Scientist: A tyrosine on a helix of our target, an EthD family reductase, stands where the nanobody's CDR1 and CDR3 loops come together. Each chain is numbered sequentially, without an antibody scheme.

The target is: MADKTYWKILLLMKRKPGTTMAQFEDYYENHHVPLCRPYMQGIARYFRRYLTPQPHAESGTCEELPYDVISEMWFEDEATFQGTLGYITTTVMPDEVVQDELKFFHRPTMRIATVVERETDMSV

The starting nanobody is: QVQLQESGGGLVQAGGSLRLSCAVSGITVSKAVNYWYRQAPGKQRELVAIINGLGTTNYADSAKGRFTISRDNTKNTVYLQMDNLKPEDTAVYYCNAHLYFQGYWGQGTQVTVSS

A model of the two together, with the target as the first chain:
């Protein structure tokens, strides 16, 4: 059985100063995601991966991470992926979406990335 | 409901020209990113040209210098001017409009370039 191939866009985002992670997650999941949903019909899977700092033996501390969430948009076909990437890098989202982002994101920190994935078969 | 309808395809001799049109309804072309793709028999669909929301254009290497994408916002229509056509340009040409996170496709128009 072959695994399905996805094209992926990552959004790296930081919460608005003065908000807790709990407030940030609650707003994103319960207000912002529903607001955006009507615009997202071309997306096959949509994840928000909230980050919790962990210590590393060499760094020694649980310092604040540069991002609080990695939001992933997964696409089943390359054309929809390329079109979305082209749109979000060159064009403004609807005003209602942008205005809602200002309520809970630190927008100057937002970054957009694509990925190249390499998988090691661990079944053997 | 969004609809894209291509026209202007057909049979043309090598060295000739064609102008493809993509009439769009349901969305405003100036707010979208618009594409022309093509697919020859037995080959993968490939990008030909882009015009973005700012009016900036970009072309595949195979199209540079010969093809021009443009739009008419009054008619809500996207065009592909194809000059100095070659037999290798023979394909079904598709327009695509991408708004937010959704792409919309036309049905395609056949372009056949005879040697």
């Amino acid at each position: 059985m072959a695994d399905k191939t996805y094209w992926k866009i990552l959004l790296l985002m930081k919460r608005k100063p003065g908000t807790t992670m709990a407030q940030f997650e609650d707003y994103y999941e319960n207000h912002h995601v529903p607001l955006c949903r009507p615009y997202m019909q071309g997306i096959a899977r949509y994840f928000r991966r909230y980050l919790t700092p962990q210590p590393h033996a060499e760094s020694g501390t649980c310092e604040e991470l540069p991002y609080d969430v990695i939001s992933e948009m997964w696409f089943e076909d390359e054309a929809t992926f390329q079109g979305t990437l082209g749109y979000i890098t060159t064009t403004v989202m609807p005003d209602e979406v942008v205005q809602d982002e200002l309520k809970f994101f630190h927008r100057p920190t937002m970054r957009i990335a694509t990925v190249v994935e390499r998988e090691t078969d661990m079944s053997v | 409901q969004v609809q894209l309808q291509e026209s202007g395809g057909g049979l043309v001799q090598a060295g000739g020209s064609l102008r493809l049109s993509c009439a769009v309804s349901g969305i405003t072309v100036s707010k979208a990113v618009n594409y022309w793709y093509r697919q020859a028999p037995g080959k993968q669909r490939e990008l030909v040209a882009i015009i973005n929301g700012l009016g900036t254009t970009n072309y595949a290497d195979s199209a540079k210098g010969r093809f021009t994408i443009s739009r008419d916002n009054t008619k809500n229509t996207v065009y592909l001017q194809m000059d100095n056509l070659k037999p290798e340009d023979t394909a079904v040409y598709y327009c695509n409009a991408h708004l937010y996170f959704q792409g919309y496709w036309g049905q395609g128009t056949q372009v056949t370039v005879s040697s």

How do they meet?

Colleague: Every structure and binding outcome here is computed, and none comes from an assay. That tyrosine is target Tyr87, touched by binder Val33, Leu99 and Tyr100. Binder Phe101 sits in a largely hydrophobic pocket beside it, His98 rests against the helix, and Gln102 follows the target loop around Gln41. This nanobody is our reference, and each mutant is built on the reference of the moment.

Scientist: Does p.Asn52Phe/p.Tyr100Trp reduce binding to the target?

Colleague: Yes, it reduces predicted binding. In the reference, binder Asn52 touches target Thr90, and Tyr100 lies among target Tyr39, Tyr87, Met93 and Pro94. The larger rings may crowd these spots, but the mutant has no reliable pose to confirm that.

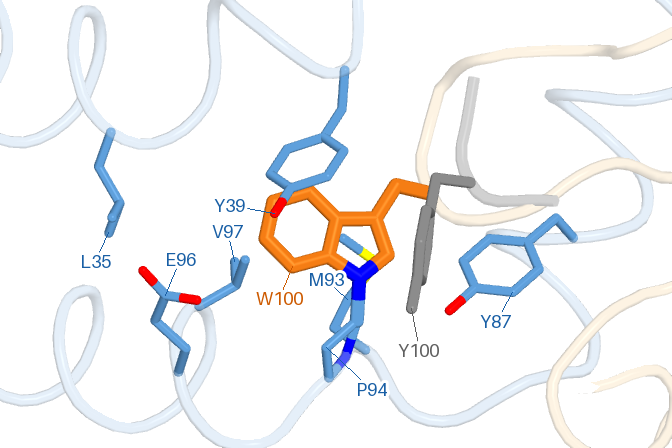
The p.Tyr100Trp swap, old side chain gray and new orange, with target residues including Tyr39, Tyr87 and Met93 in blue. In every panel, a dashed line is a polar contact in that particular model; the discussion ignores those that don't recur across predictions.

Scientist: Does p.Leu54Asp/p.Phe101Tyr still hold onto the target as well as before?

Colleague: No, it is predicted to hold on less well. Binder Leu54 only grazes target Thr90, while Phe101 nestles among target Met40, Ile43, Met73 and Ile88. Both swaps add polarity, and with the new placement uncertain, neither can be singled out.

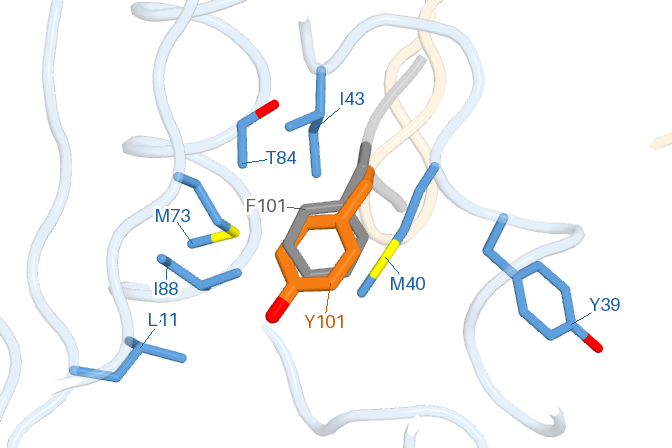
The p.Phe101Tyr swap with target Met40, Ile43, Met73 and Ile88.

Scientist: Is binding diminished in p.Tyr100Phe/p.Phe101Tyr/p.Gln102Ser?

Colleague: No; predicted binding is about the same. Binder Phe100 keeps the old neighbours and adds target Cys36 and Val97. Tyr101 stays in the pocket, its backbone hydrogen bond moving from target Gly42 to Tyr39, and binder Ser102 bonds to the target backbone from Tyr39 to Gln41. These new contacts bring no net gain, so the reference stands.

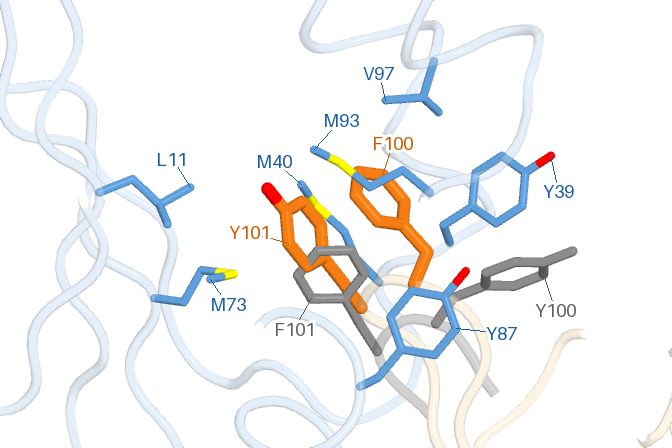
The p.Tyr100Phe/p.Phe101Tyr swaps with target Tyr39, Met40, Met73 and Val97.

Scientist: Does p.Val33Ile/p.His98Phe/p.Leu99Arg reduce binding?

Colleague: Yes, predicted binding falls sharply. Binder His98 hydrogen-bonds to the side chain and backbone of target Thr84, which a phenyl ring cannot do. Binder Val33 and Leu99 lean on target Tyr87, where extra bulk or charge may fit poorly. These are inferences, as no dependable pose emerges.

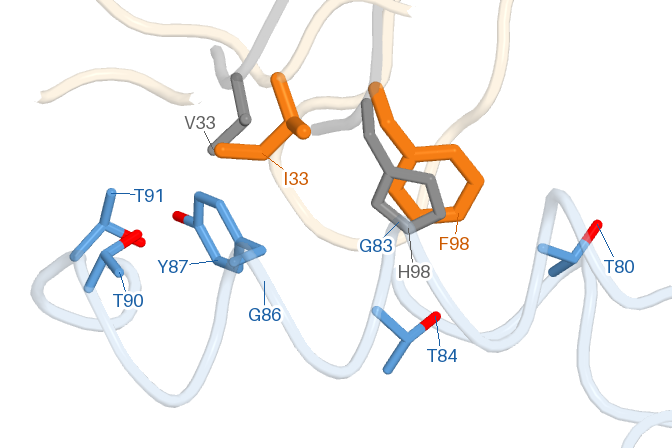
The p.Val33Ile/p.His98Phe swaps with target Thr80, Thr84 and Tyr87.

Scientist: Does p.Val33Tyr/p.Gly53Gln hold on as well as the reference?

Colleague: No, its computed hold is weaker. Binder Val33 meets target Tyr87, and Gly53 just brushes target Thr91. Enlarging small residues so near the target could push the partners apart, though the mutant's contacts are unresolved.

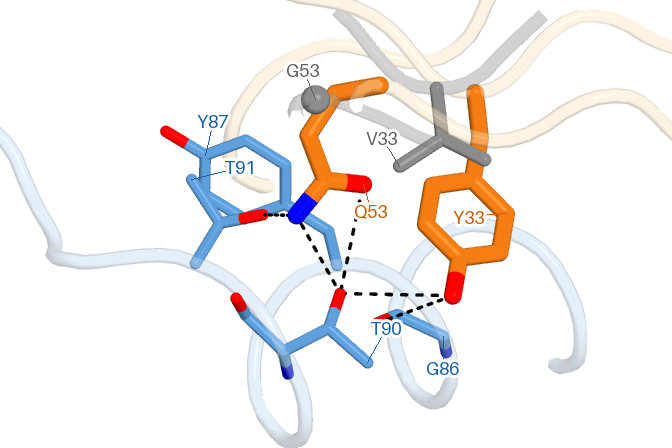
The p.Val33Tyr/p.Gly53Gln swaps with target Tyr87, Thr90 and Thr91.

Scientist: Is binding diminished in p.Tyr35Gln/p.His98Thr/p.Tyr100Val?

Colleague: Yes, diminished in the prediction, with no clear placement. Binder Tyr35 and His98 cover target Gly83, and Tyr100 reaches target Met93 and Pro94. Glycine leaves a flat patch on a helix that rings cover well, and removing all these rings probably costs packing.

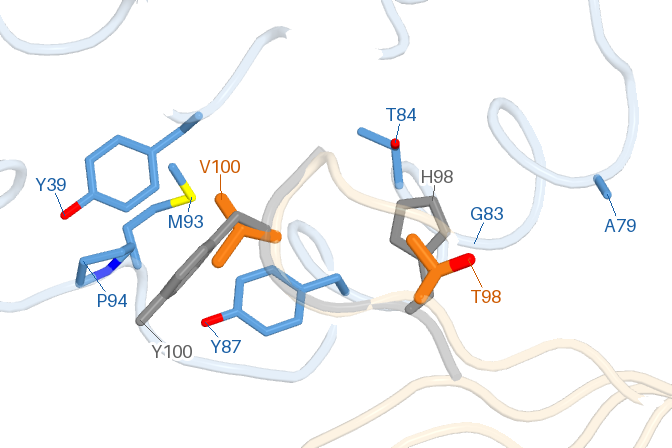
The p.His98Thr/p.Tyr100Val swaps with target Gly83, Thr84, Met93 and Pro94.

Scientist: Does p.Leu54Asp/p.Phe101Asn weaken binding?

Colleague: Yes, greatly, by the prediction, and its pose is uncertain. The earlier mutant with binder Asp54 has tyrosine at 101 and loses less, so the difference lies at that position. Small, polar asparagine presumably cannot fill the space between target Met40, Met73 and Ile88 as a ring does.

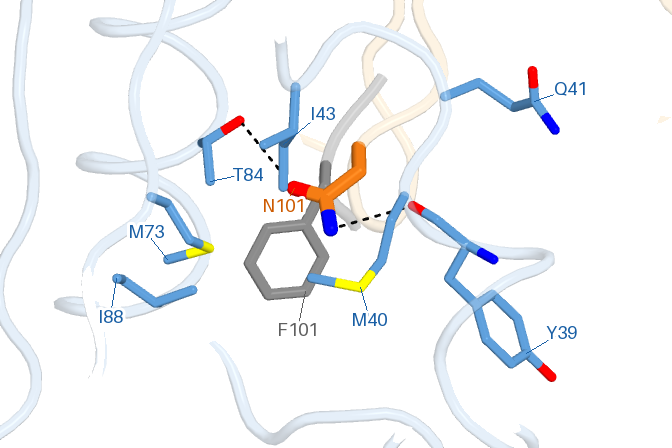
The p.Phe101Asn swap with target Met40, Ile43, Met73 and Ile88.

Scientist: Does p.Asn52Asp/p.Gln102Asn keep its hold on the target?

Colleague: No, it is expected to hold less well. One swap puts a charge where the binder touches target Thr90; the other shortens the side chain that reaches the backbone of target Gly42. Either could matter, and there is no trustworthy pose to decide.

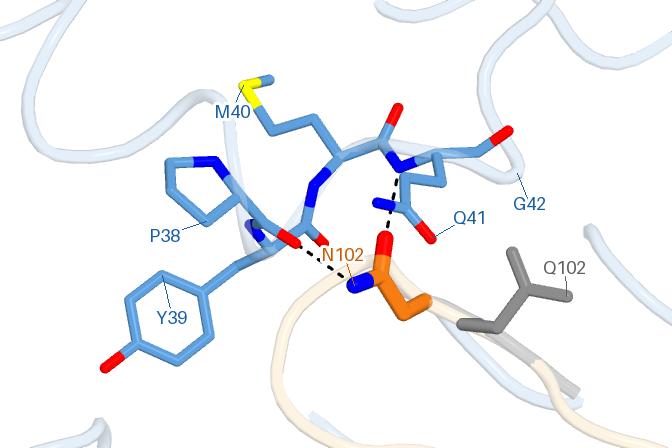
The p.Gln102Asn swap with target Tyr39, Gln41 and Gly42.

Scientist: Is binding diminished in p.Tyr35Asp/p.Gly53Ser?

Colleague: Yes, predicted binding is much diminished. Aspartate replaces the binder ring over target Gly83 with a charge that is costly to bury, while serine adds a side chain near target Thr91. The lost ring is a plausible cause, but the new contacts are unknown.

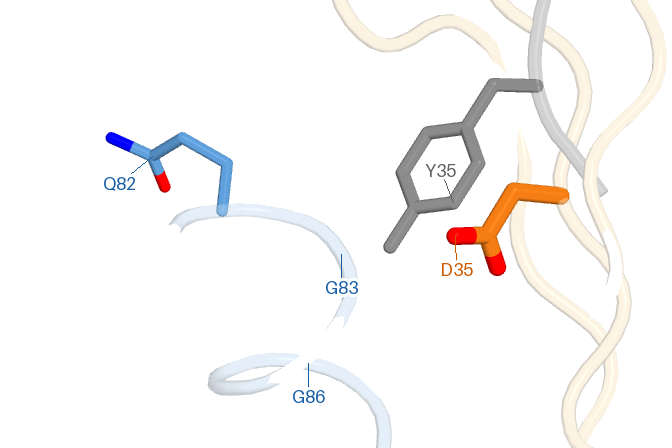
The p.Tyr35Asp swap with target Gln82, Gly83 and Gly86.

Scientist: Does p.Leu99Phe/p.Tyr100Phe/p.Phe101Tyr reduce binding?

Colleague: No, it greatly increases predicted binding and becomes the reference. Where binder Leu99 touches only target Tyr87, Phe99 also reaches target Tyr39 and Pro94. Binder Phe100 adds target Cys36 and Val97, and Tyr101 keeps the pocket and adds Cys36, though its backbone bond to target Gly42 goes. Binder Gln102 gains bonds to the backbone of target Tyr39 and Gln41.

Scientist: Which swap deserves the credit?

Colleague: None is isolated. The earlier mutant with Phe100 and Tyr101 merely ties the start, which suggests that Phe99 helps by bridging the target's tyrosines. However, that mutant also differs at 102.

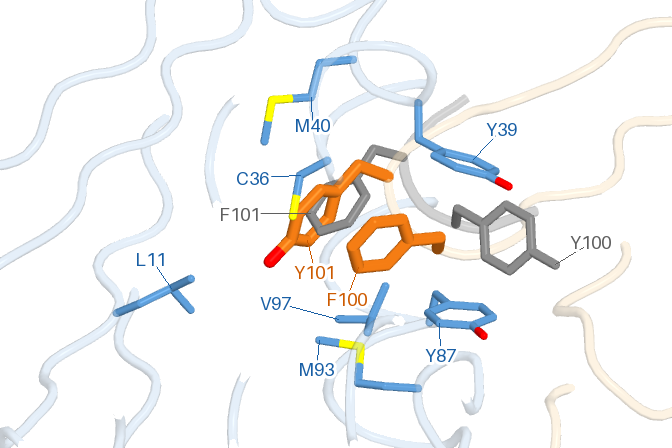
The p.Tyr100Phe/p.Phe101Tyr swaps with target Cys36, Tyr39, Met93 and Val97.

Scientist: Does p.Val33Thr/p.Phe99Leu/p.Tyr101Asp hold on as well as this new reference?

Colleague: No, its predicted hold is far weaker, with no settled pose. Aspartate would bring a charge among target Met40, Met73 and Ile88, a likely penalty. The mutant also gives up the bridging ring at 99 and makes binder position 33 more polar beside target Tyr87.

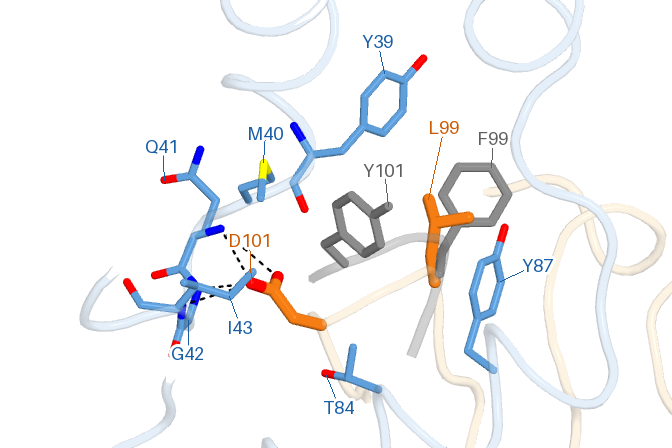
The p.Phe99Leu/p.Tyr101Asp swaps with target Tyr39, Met40, Ile43 and Tyr87.

Scientist: Is binding diminished in p.Tyr35His/p.Leu54His/p.Tyr104Leu?

Colleague: Yes, computed binding drops steeply. In the reference, binder Tyr35 covers target Gly83 and bonds to the backbone of target Gln82; His35 hardly reaches Gly83. Binder Leu104 loses a faint touch on target Tyr39, and Gln102 lets go of target Gln41. Binder His54 gains a bond to the backbone of target Thr90, apparently too little to compensate.

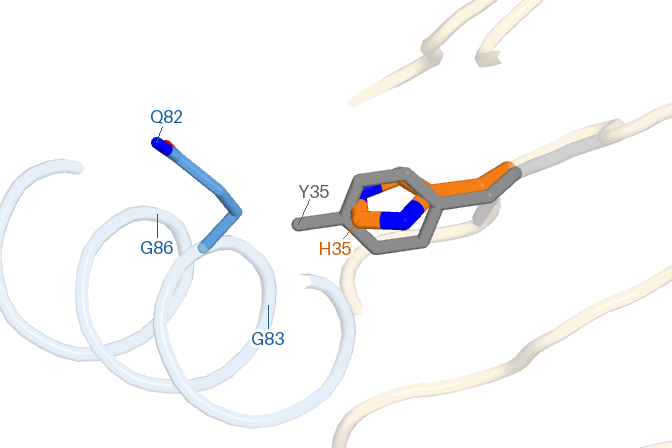
The p.Tyr35His swap with target Gln82, Gly83 and Gly86.

Scientist: Does p.Leu54Phe/p.Phe99Leu/p.Phe100Gly reduce binding?

Colleague: Yes, the predicted loss is large, and the mutant cannot be placed reliably. Glycine removes the binder ring lying against target Cys36, Met93 and Val97, and leucine shrinks its neighbour. A new ring at the edge, near target Thr90, seems no substitute for that central packing.

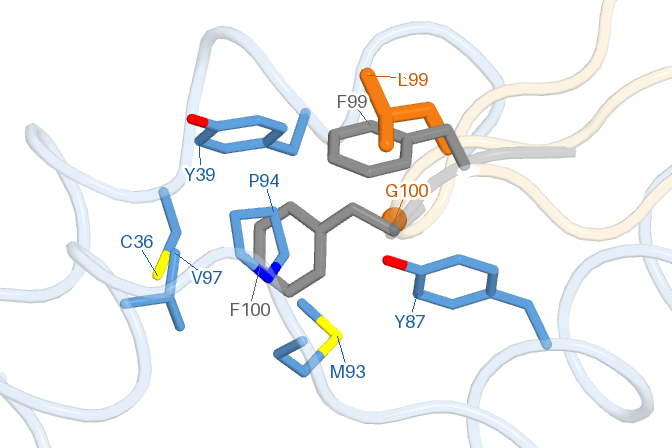
The p.Phe99Leu/p.Phe100Gly swaps with target Cys36, Tyr39, Pro94 and Val97.

Scientist: Does p.Ala32Leu/p.Gln102Ser still hold on as well?

Colleague: Yes, and even better in the prediction, so both swaps join the reference. Binder Ser102 keeps the bonds to target Tyr39 and Gln41 and adds one to the backbone of target Met40. Binder Tyr101 gains backbone bonds with target Tyr39 and Thr84, though some packing is lost, including binder Phe100 against target Tyr87. Ala32 skims that tyrosine, whereas Leu32 has no lasting contact. Short serine may let the backbones fit more closely, but a contribution from leucine cannot be excluded.

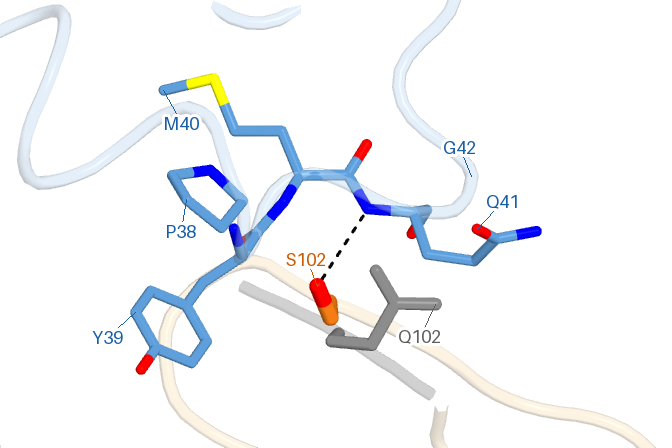
The p.Gln102Ser swap with target Tyr39, Met40 and Gln41.

Scientist: Is binding diminished in p.Phe100Leu/p.Tyr101Pro?

Colleague: Yes, severely, as predicted, leaving no credible pose. Both binder rings beside target Cys36 and Met93 disappear. Proline also restricts the backbone and lacks an amide hydrogen, so it may disrupt the bonds from position 101 to target Tyr39 and Thr84.

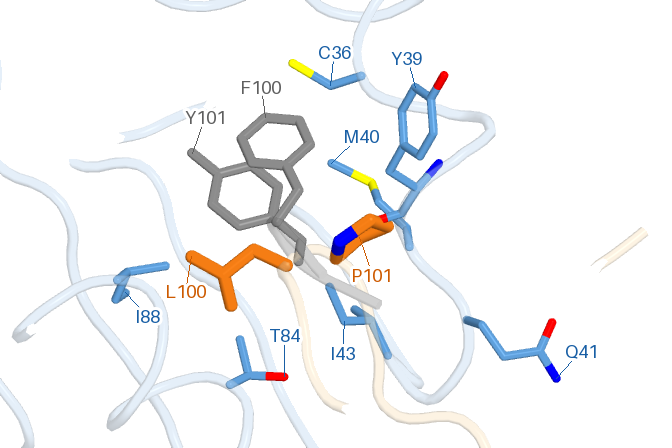
The p.Phe100Leu/p.Tyr101Pro mutant laid onto the reference pose, with target Cys36, Tyr39, Met40 and Thr84.

Scientist: Does p.Lys31Met/p.Phe99Met/p.Gly103His reduce binding?

Colleague: Yes, modelled binding is far weaker. Binder Lys31 scarcely meets target Tyr87, but Phe99 spans target Tyr39, Tyr87 and Pro94, and Gly103 pairs with the backbone of target Gln41. Flexible methionine may pack less well, and histidine may crowd the pairing, though the new geometry is uncertain.

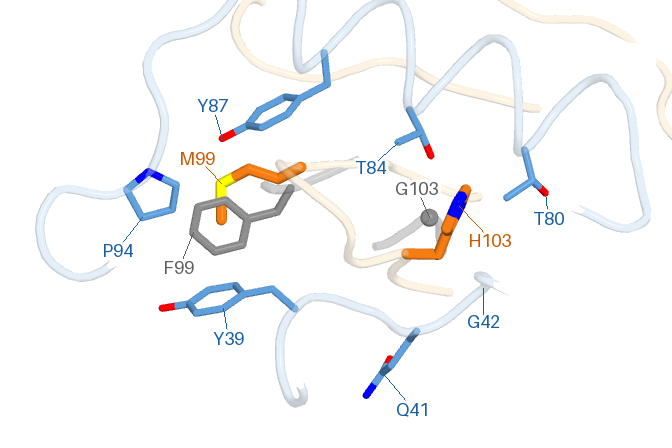
The p.Phe99Met/p.Gly103His swaps with target Tyr39, Gln41, Tyr87 and Pro94.

Scientist: Does p.Phe100Asp/p.Gly103Leu hold on as well as before?

Colleague: No, it is predicted to hold far less well. Aspartate would face the nonpolar patch of target Cys36, Met93 and Val97, and leucine adds bulk where the binder backbone meets target Gln41. Without a convincing pose, both remain suspects.

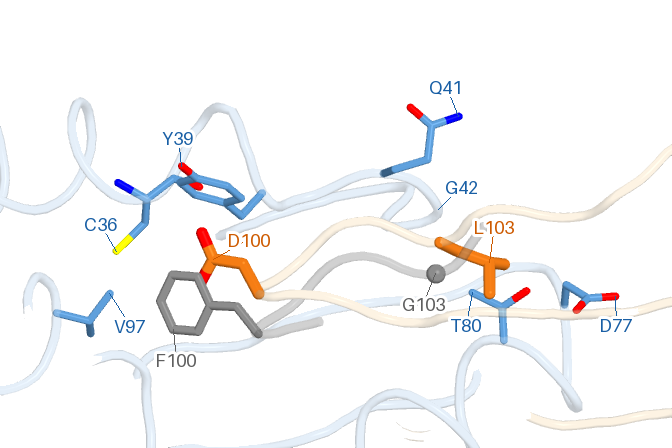
The p.Phe100Asp/p.Gly103Leu mutant laid onto the reference pose, with target Cys36, Gln41 and Val97.

Scientist: Is binding diminished in p.Val33Ser/p.Phe99Arg/p.Tyr101Phe?

Colleague: Yes, predicted binding is greatly diminished, and the contacts are unresolved. Phenylalanine at 101 occupies the pocket in the starting nanobody, so suspicion falls more on binder positions 33 and 99. There, polar and charged side chains replace hydrophobic ones against target Tyr87.

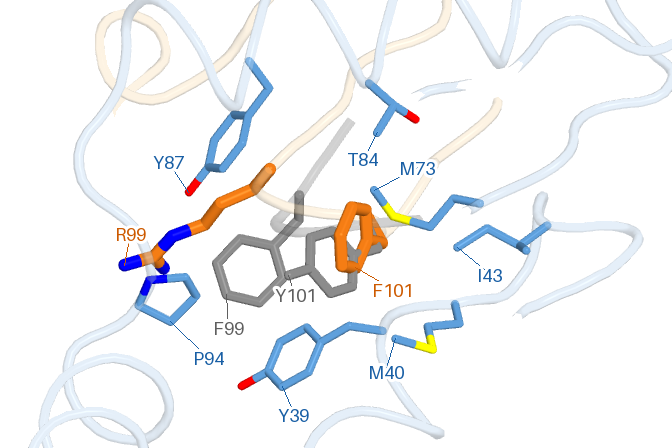
The p.Phe99Arg/p.Tyr101Phe swaps with target Tyr39, Met73, Tyr87 and Pro94.

Scientist: Does p.Phe99Trp/p.Ser102Lys reduce binding?

Colleague: Yes, it reduces predicted binding. Binder Trp99 keeps the partners of Phe99, but Lys102 only rests against target Tyr39, losing serine's hydrogen bonds, and binder Tyr101 loses its backbone bonds too. That lost network probably outweighs the gains, which include a salt bridge from binder Arg45 to target Asp77.

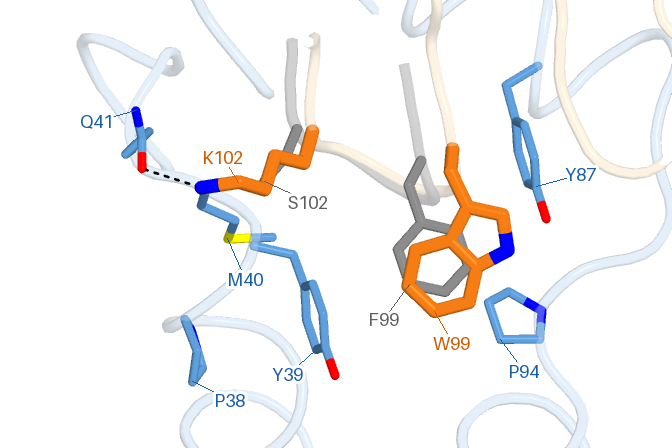
The p.Phe99Trp/p.Ser102Lys swaps with target Tyr39, Gln41, Tyr87 and Pro94.

Scientist: Which design comes out best overall?

Colleague: The one carrying p.Ala32Leu/p.Leu99Phe/p.Tyr100Phe/p.Phe101Tyr/p.Gln102Ser. It is predicted to bind far better than the start, with moderate confidence in its interface.

Its sequence is: QVQLQESGGGLVQAGGSLRLSCAVSGITVSKLVNYWYRQAPGKQRELVAIINGLGTTNYADSAKGRFTISRDNTKNTVYLQMDNLKPEDTAVYYCNAHFFYSGYWGQGTQVTVSS

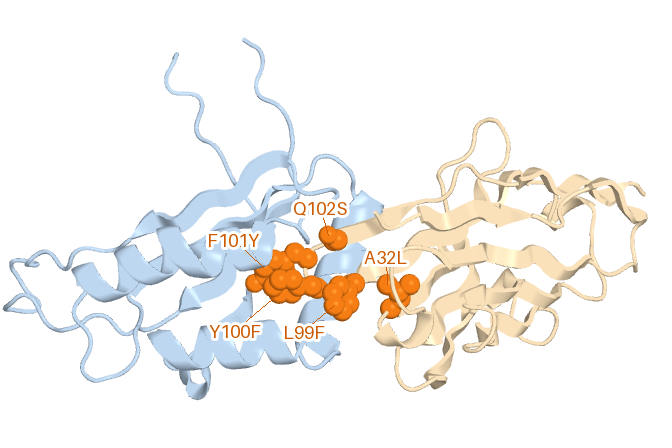
The whole final complex, target pale blue and binder pale orange, with side chains that differ from the start as orange spheres.

Scientist: So what does this target want from a binder?

Colleague: The predictions favor a run of aromatic side chains in CDR3: Phe99 across target Tyr39, Tyr87 and Pro94, Phe100 against target Cys36, Met93 and Val97, and Tyr101 among target Met40, Met73 and Ile88. Next come small residues, Ser102 and Gly103, which hydrogen-bond along the target backbone from Tyr39 to Gln41. Against the helix, they favor keeping binder His98 at target Thr84, Tyr35 over target Gly83 and Val33 beside target Tyr87.

Because the swaps come in groups, rules for single positions are tentative. Still, the predictions argue against charged or much smaller side chains at binder positions 99 to 101, proline at 101, lysine at 102, bulk at 103, and replacing the residues that lie against the target helix.